Mutations in a minibinder against a Bacillaceae acyl-CoA dehydrogenase family protein

The target is an acyl-CoA dehydrogenase family protein from Bacillaceae, possibly a single domain of it.

Target sequence: DKKIENVVFNQIINDHLKPNIRQIDEKAYYPKEFLNAVGKAGFFSSNFLQMEDARCGELYIIEETAKFCMTSAFTLWCHLAALASFRLSNNPYINNHLLPFFESGDVLTGTGLS

Starting binder sequence: DFFDEFASFFPRFFSRLSELDDDKKEAKKKALKKPLKNFLEILDEFDPDSPFSRKLKKQIRYALKILDR

Predicted structure:
């Protein structure tokens, strides 16, 4: 249900984004805690993207994040764009071995692979 | 369309960046450069050749060029 997921996402913003906005904006802190929580809650999964309008789901979490922190919304967008690239890839290694980690948020595009 | 979303998103971010003083502007540039470079490396490593990836890398490189100004 889209309304239940909106409540969950707003909770993640309150718990993991808002307390860190100053460090992100002033000290170039990568919003790892926030993005990890978003992924763990299922917002990077293809099931979330199968909502009534998958584009609305991605746009919703980007726009809600941008209300508080445009830098974090940009890094979120980057992660979603990487997922889209991987899902369109013909590479079975990516689809079978990497994609699940990007979908869970355990691996983030902004932190590199090392 | 991700390219439409990227195009919509990018000008709004750079508009906000231009409103900051020089000290905060440099911190925001730094906050974006590293994730973008890491993103480019991931695309080069795992999906270097698809038409979608090539278009995305072009936009990332353009963003990095702007951030280096």
């Amino acid at each position: 249900d889209k309304k239940i997921e909106n409540v969950v996402f707003n909770q993640i913003i309150n718990d993991h984004l808002k307390p860190n906005i100053r460090q992100i904006d002033e000290k170039a802190y990568y919003p790892k805690e926030f993005l990890n929580a978003v992924g763990k809650a299922g917002f990077f999964s293809s099931n979330f993207l199968q909502m009534e309008d998958a584009r609305c789901g991605e746009l919703y979490i980007i726009e809600e994040t941008a209300k508080f922190c445009m830098t974090s919304a940009f890094t979120l967008w980057c992660h979603l764009a990487a997922l889209a690239s991987f899902r369109l890839s013909n590479n079975p290694y990516i689809n079978n071995h990497l994609l699940p980690f990007f979908e869970s948020g355990d691996v983030l595009t902004g932190t590199g692979l090392s | 369309d991700f390219f439409d979303e990227f195009a919509s998103f990018f000008p709004r971010f750079f508009s906000r960046l231009s409103e900051l003083d020089d000290d905060k502007k440099e911190a925001k540039k730094k906050a974006l450069k590293k994730p973008l470079k890491n993103f480019l490396e991931i695309l080069d490593e795992f999906d270097p050749d698809s038409p979608f990836s090539r278009k995305l890398k072009k936009q990332i490189r353009y963003a990095l060029k702007i951030l280096d100004r």

All structures and binding outcomes described here are computational predictions, and none has been measured.

Round 1 makes three mutations in the starting binder, the first baseline: E5→Q, A27→R and F39→S. E5 rests on target L59, while in the binder's second helix A27 grazes target D25, E26 and A28, and F39 packs against target C78, A81 and A82. The predicted result is an improvement, and the variant becomes the baseline. Q5 stays on L59, and R27 lies along target E26 and hydrogen-bonds to its backbone. S39 gives up the ring's packing but forms a backbone-to-backbone hydrogen bond with target T109. Added positive charge near the target's acidic D25 and E26 may help, although no mutation can be credited individually.

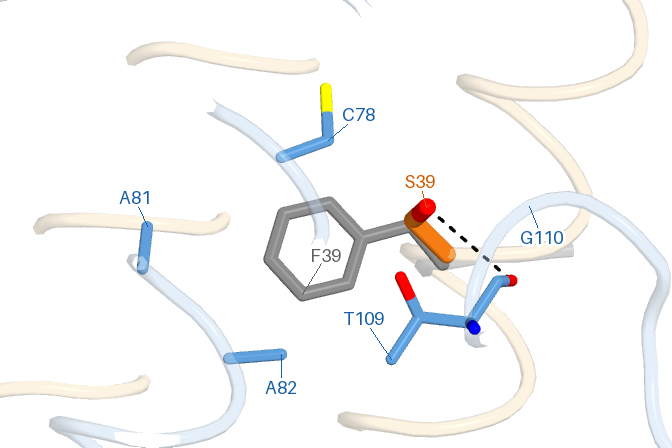
F39→S near target C78, A81, A82 and T109, with the old side chain in gray, the new one in orange and target residues in blue. Dashes in these pictures mark polar contacts in a single prediction; a bond that most other predictions lack is treated as absent in the text.

Round 2 tests F9→Y in the binder's first helix, where F9 packs against target I62, M70, A73 and F74. With tyrosine in place, the binder is predicted to roughly match the baseline, which is retained. Y9 packs only on M70. The added hydroxyl finds no hydrogen-bond partner on this largely nonpolar patch, yet the lost contacts seem to cost little.

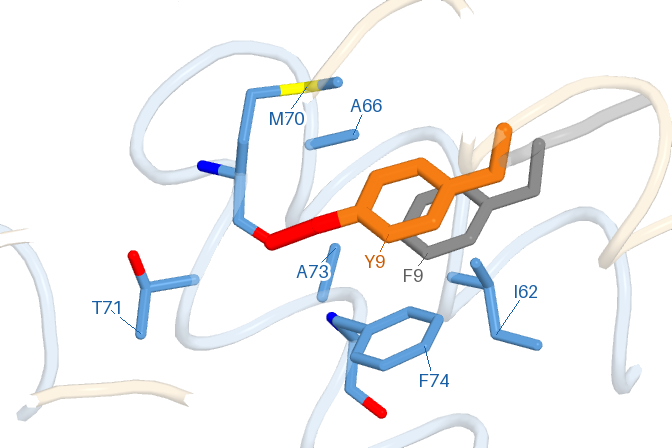
F9→Y with target I62, M70, A73 and F74.

Round 3 combines Q5→L, D21→P and P35→G. Q5 touches target L59, D21 is a loop residue with no persistent target contact, and P35 sits against target Y30, T75 and G110. If these mutations are made, the binder is expected to bind far worse, and they are discarded. No reliable bound structure emerges, so the cause is uncertain. Glycine would remove both the packing and the rigidity of the P35 ring, but a new proline at 21 could also distort the binder's fold.

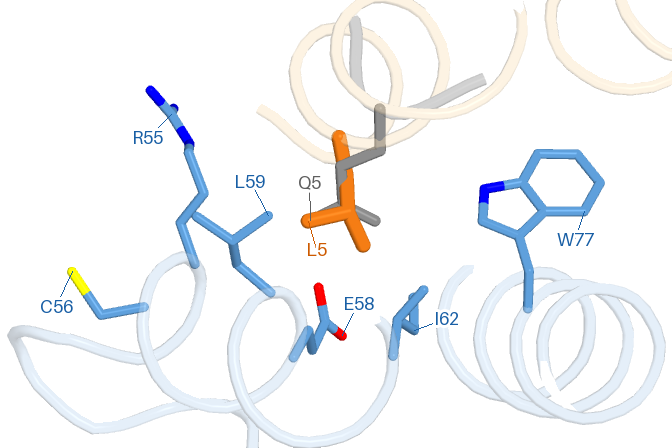
Q5→L with target R55, E58, L59 and I62.

Round 4 introduces S39→M, where the serine's contribution is its backbone hydrogen bond to target T109. The modelled interaction is essentially unaffected, and the baseline keeps serine. M39 reaches target C78, A81 and A82, as the original phenylalanine did, but the T109 bond is no longer seen and binder R27 leaves target E26. The added nonpolar packing may simply offset these losses.

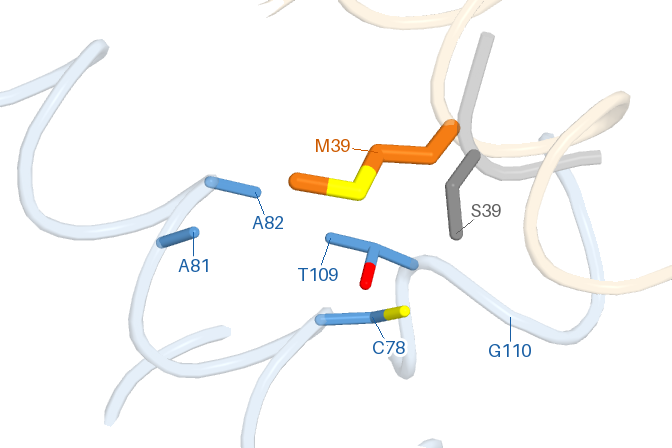
S39→M with target C78, A81, A82 and T109.

Round 5 applies F10→N, L36→M and A63→K. F10 and L36 both pack on target F74, while A63, in the third helix, makes no stable contact with the target. Together the mutations make the binder bind far worse in the prediction, and none is kept. The complex cannot be modelled with confidence. A polar amide and a charged lysine may be poorly accommodated around the F74 ring, though the three effects cannot be separated.

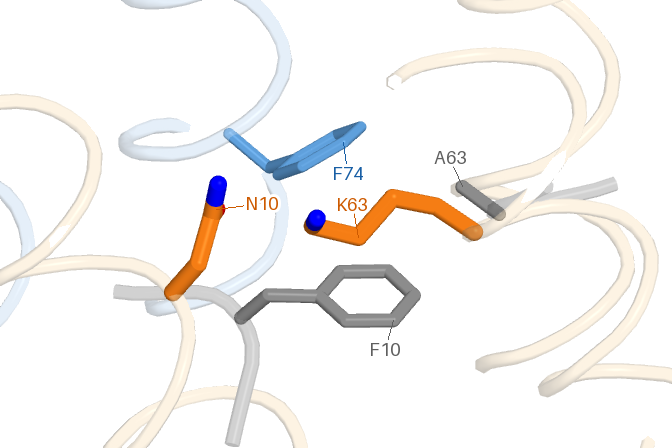
F10→N and A63→K with target F74.

Round 6 tests K28→V, replacing a second-helix lysine that forms a salt bridge with target D25. The prediction shows no appreciable change from the baseline, so lysine stays. V28 only brushes target T71, and binder A63 picks up a contact with target F74. The salt bridge appears dispensable, as is common for ion pairs that compete with water.

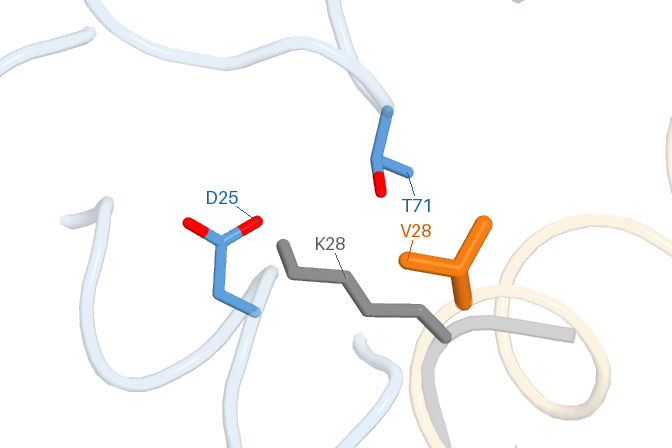
K28→V with target D25 and T71.

Round 7 makes F9→A, removing the ring that lies against target I62, M70, A73 and F74. In the model, the alanine variant appears to bind about as well as the baseline, which stands. A9 retains only a faint contact with F74. Together with the tyrosine result, this suggests that position 9 contributes less than its broad packing implies.

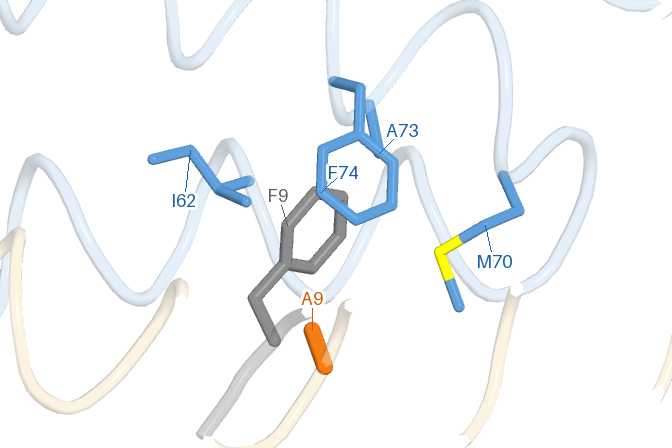
F9→A with target I62, M70, A73 and F74.

Round 8 introduces F10→Y at the neighboring position, whose ring packs on target F74. With this mutation, the binder is expected to bind worse, and it is dropped. Y10 holds no consistent contact with the target. Since the only chemical difference is a hydroxyl, the site probably lacks the room or a partner for a polar group, which would also fit the outcome of the variant containing N10.

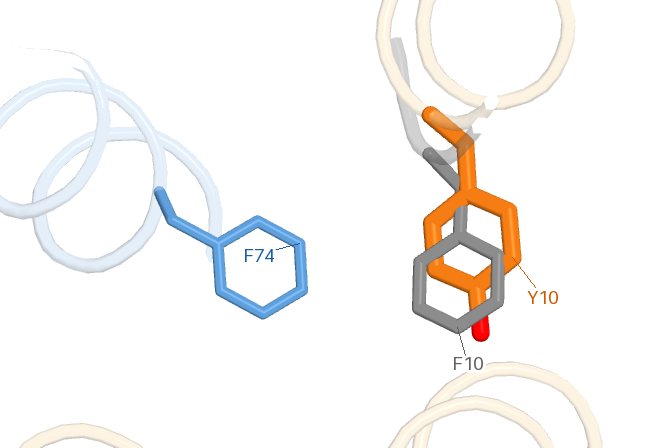
F10→Y with target F74.

Round 9 makes L32→Y, P35→I and I42→N along the second helix. L32 touches target F74, P35 touches target Y30, T75 and G110, and I42 lies among target F86, T109, G112 and L113. The predicted interaction is about the same, and the baseline is unchanged. Y32 packs on target M70, T71 and F74 and hydrogen-bonds to T71, while I35 contacts target Y30, F74, T75 and C78. N42 keeps L113 and hydrogen-bonds to the backbone of target T109 and T111. Gains and losses may cancel, but the combination suggests that an amide is tolerable where the target offers backbone partners.

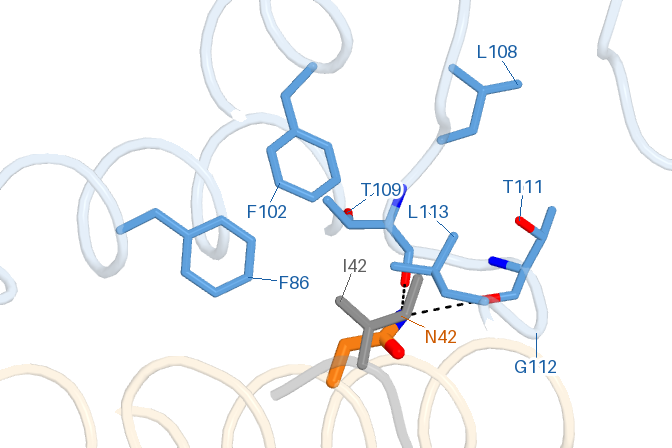
I42→N with target F86, T109, T111, G112 and L113.

Round 10 tests F6→Q in the binder's N-terminal loop, where F6 packs on target F74 and W77. This mutation makes the binder bind better in the prediction, and the variant becomes the baseline. Q6 keeps only the W77 contact, but binder F10 now also reaches W77, binder F14 reaches F74, and binder R27 touches target D25. A slimmer, more flexible side chain may let the first helix settle more closely over the two target rings.

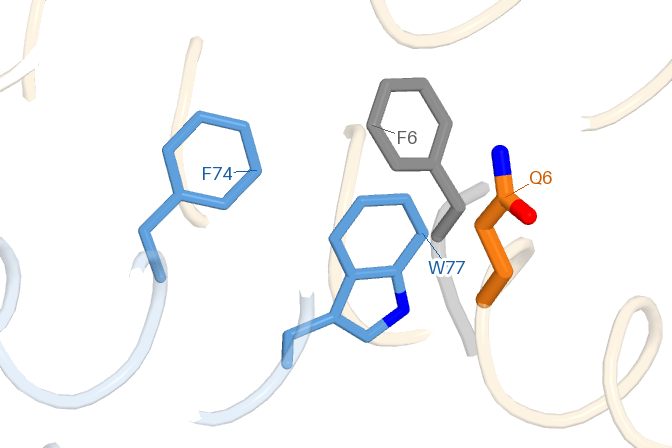
F6→Q with target F74 and W77.

Round 11 introduces P35→M, replacing the proline seated against target Y30, T75 and G110. The predicted result is a large regression from the baseline, and proline is retained. No dependable binding mode is found. Proline is not strictly required, since isoleucine is tolerated alongside other mutations in round 9. The site may prefer a compact, conformationally restricted residue, a description that fits neither methionine nor glycine.

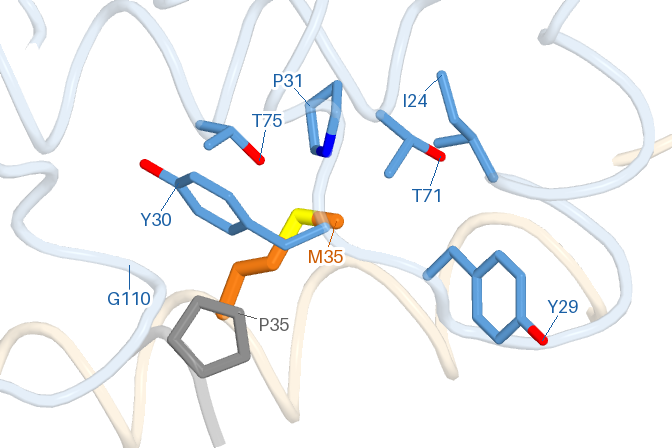
P35→M with target Y30, T75 and G110.

Round 12 combines F13→M, R16→H and F46→T. F13 packs on target M70 and F74, and R16 lightly touches target A66 and M70. F46, in the loop after the second helix, lies against target Y93, I94, L98 and L113, with a backbone hydrogen bond to target N91. With these mutations, the binder is predicted to fall far short of the baseline, and they are set aside. Its placement on the target becomes uncertain. Threonine would leave much of the nonpolar pocket around F46 empty, although losing the F13 ring or the R16 charge could also matter.

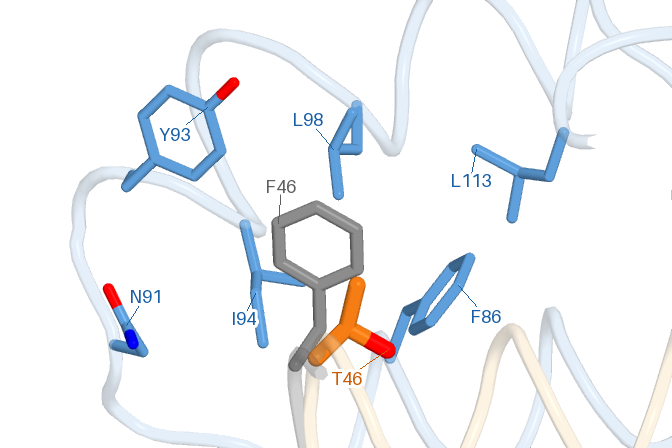
F46→T with target F86, Y93, I94, L98 and L113.

Round 13 tests K30→Q, at a second-helix lysine that only skims target A28. If this mutation is made, the binder is expected to bind worse, so lysine remains. Q30 has no lasting target contact. Elsewhere, binder R27 loses target D25, binder S39 loses its backbone-to-backbone bond with target T109, and binder A63 leaves target F74. The contacts at position 30 do not explain the result, though a shift of the helix or weaker attraction to the acidic patch is possible.

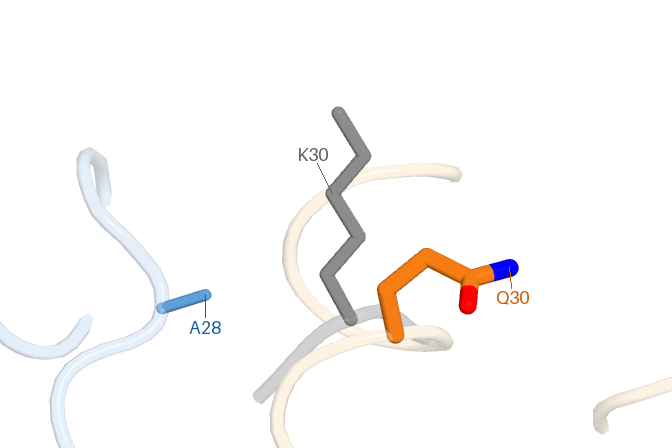
K30→Q with target A28.

Round 14 makes D1→S, F10→L and S39→L. D1 has no regular contact with the target, F10 packs on target F74 and W77, and S39 hydrogen-bonds to the backbone of target T109. The modelled interaction benefits, and all three mutations enter the baseline. S1 remains uninvolved, L10 keeps both aromatic contacts, and L39 packs on target C78, A82 and T109. Leucine preserves the nonpolar character of position 10 and may fit the space at 39 well, but the gain belongs to the set as a whole.

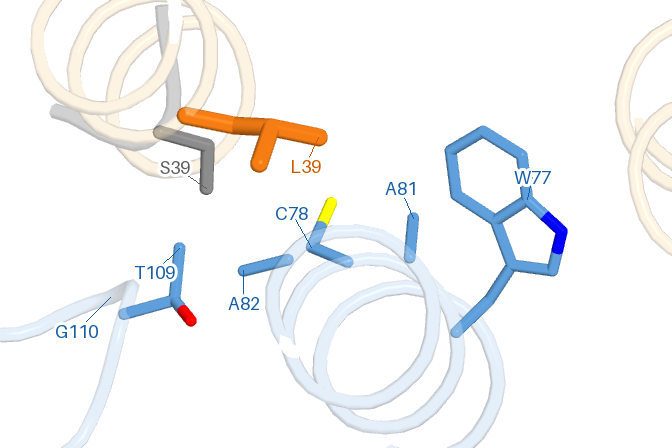
S39→L with target C78, A81, A82 and T109.

Round 15 applies L10→F, F46→V and L56→M. L10 contacts target F74 and W77, F46 contacts target Y93, I94, L98 and L113, and L56, in the third helix, contacts target W77 and A81. These mutations make the binder bind worse in the prediction, and the baseline is kept. F10 and M56 retain their predecessors' partners, whereas V46 touches only target F86 and I94. Binder D47 also loses a hydrogen bond to target S85. An underfilled pocket at 46 is a plausible cause, consistent with round 12, though neither round isolates it.

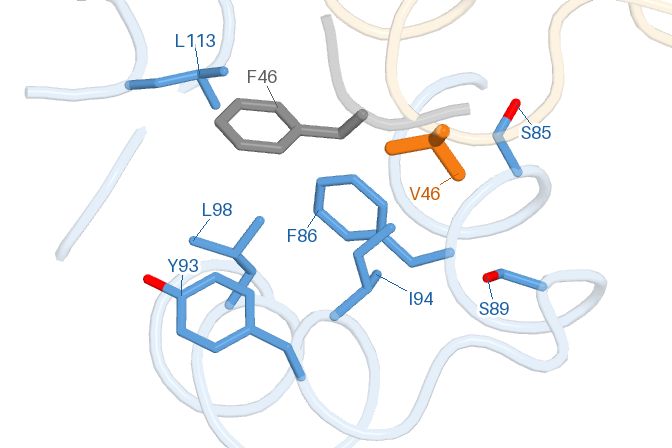
F46→V with target F86, Y93, I94, L98 and L113.

Round 16 introduces S53→H in the third helix, where the serine is only marginally in contact with target S85. The predicted result is a large improvement, and the variant becomes the baseline. H53 hydrogen-bonds to S85, while binder D47 ceases to do so. Binder P35 and N38 gain packing on target G110, and N38 also packs on target T111, although binder L39 and L56 lose target A82 and W77, respectively. The longer histidine probably bridges a gap that serine cannot, and may seat the second helix more favorably.

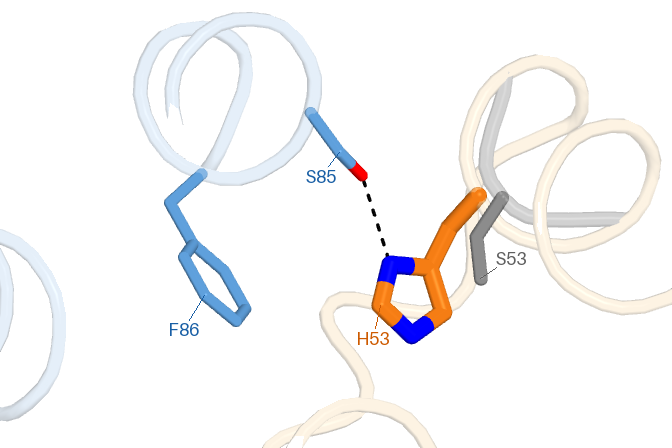
S53→H with target S85 and F86.

The round 16 variant is the best design overall and is predicted to bind far better than the starting binder, with a confidently modelled interface. It carries D1→S, E5→Q, F6→Q, F10→L, A27→R, F39→L and S53→H.

Final binder sequence: SFFDQQASFLPRFFSRLSELDDDKKERKKKALKKPLKNLLEILDEFDPDSPFHRKLKKQIRYALKILDR

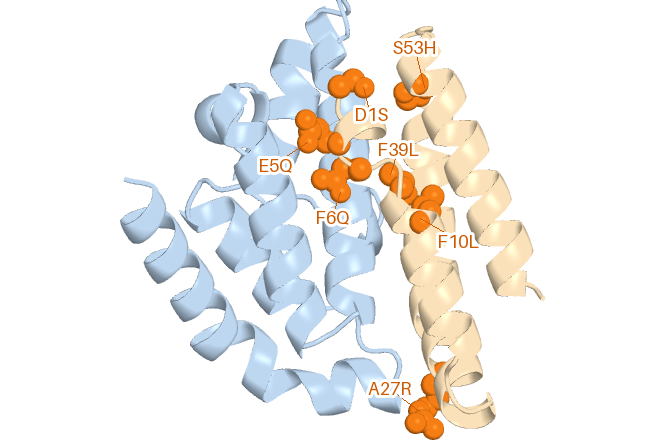
The final complex, with the target in pale blue, the binder in pale orange and side chains that differ from the start as orange spheres.

The predictions favor a binder that covers the target's nonpolar helical surface with well-fitted side chains. Around target F74 and W77, they favor leucine or phenylalanine at binder position 10, supported by F13, L32 and L36, and glutamine over phenylalanine at 6. The pocket lined by target Y93, I94, L98 and L113 appears to want a large hydrophobic residue such as F46. Target Y30 and G110 suit the compact P35, and leucine at 39 is compatible with target C78 and T109. Binder F2, I42, F52 and L56 supply further packing, but none is tested alone.

Among polar residues, the clearest predicted preference is for histidine at 53, within hydrogen-bonding reach of target S85. The best design also keeps R27 and K30 near target residues 25 to 28, whereas the K28 salt bridge and the ring at 9 seem optional. The predictions argue against tyrosine at 10, methionine at 35 and glutamine at 30 and, less certainly because they arrive with other mutations, against asparagine at 10, glycine at 35 and small side chains at 46.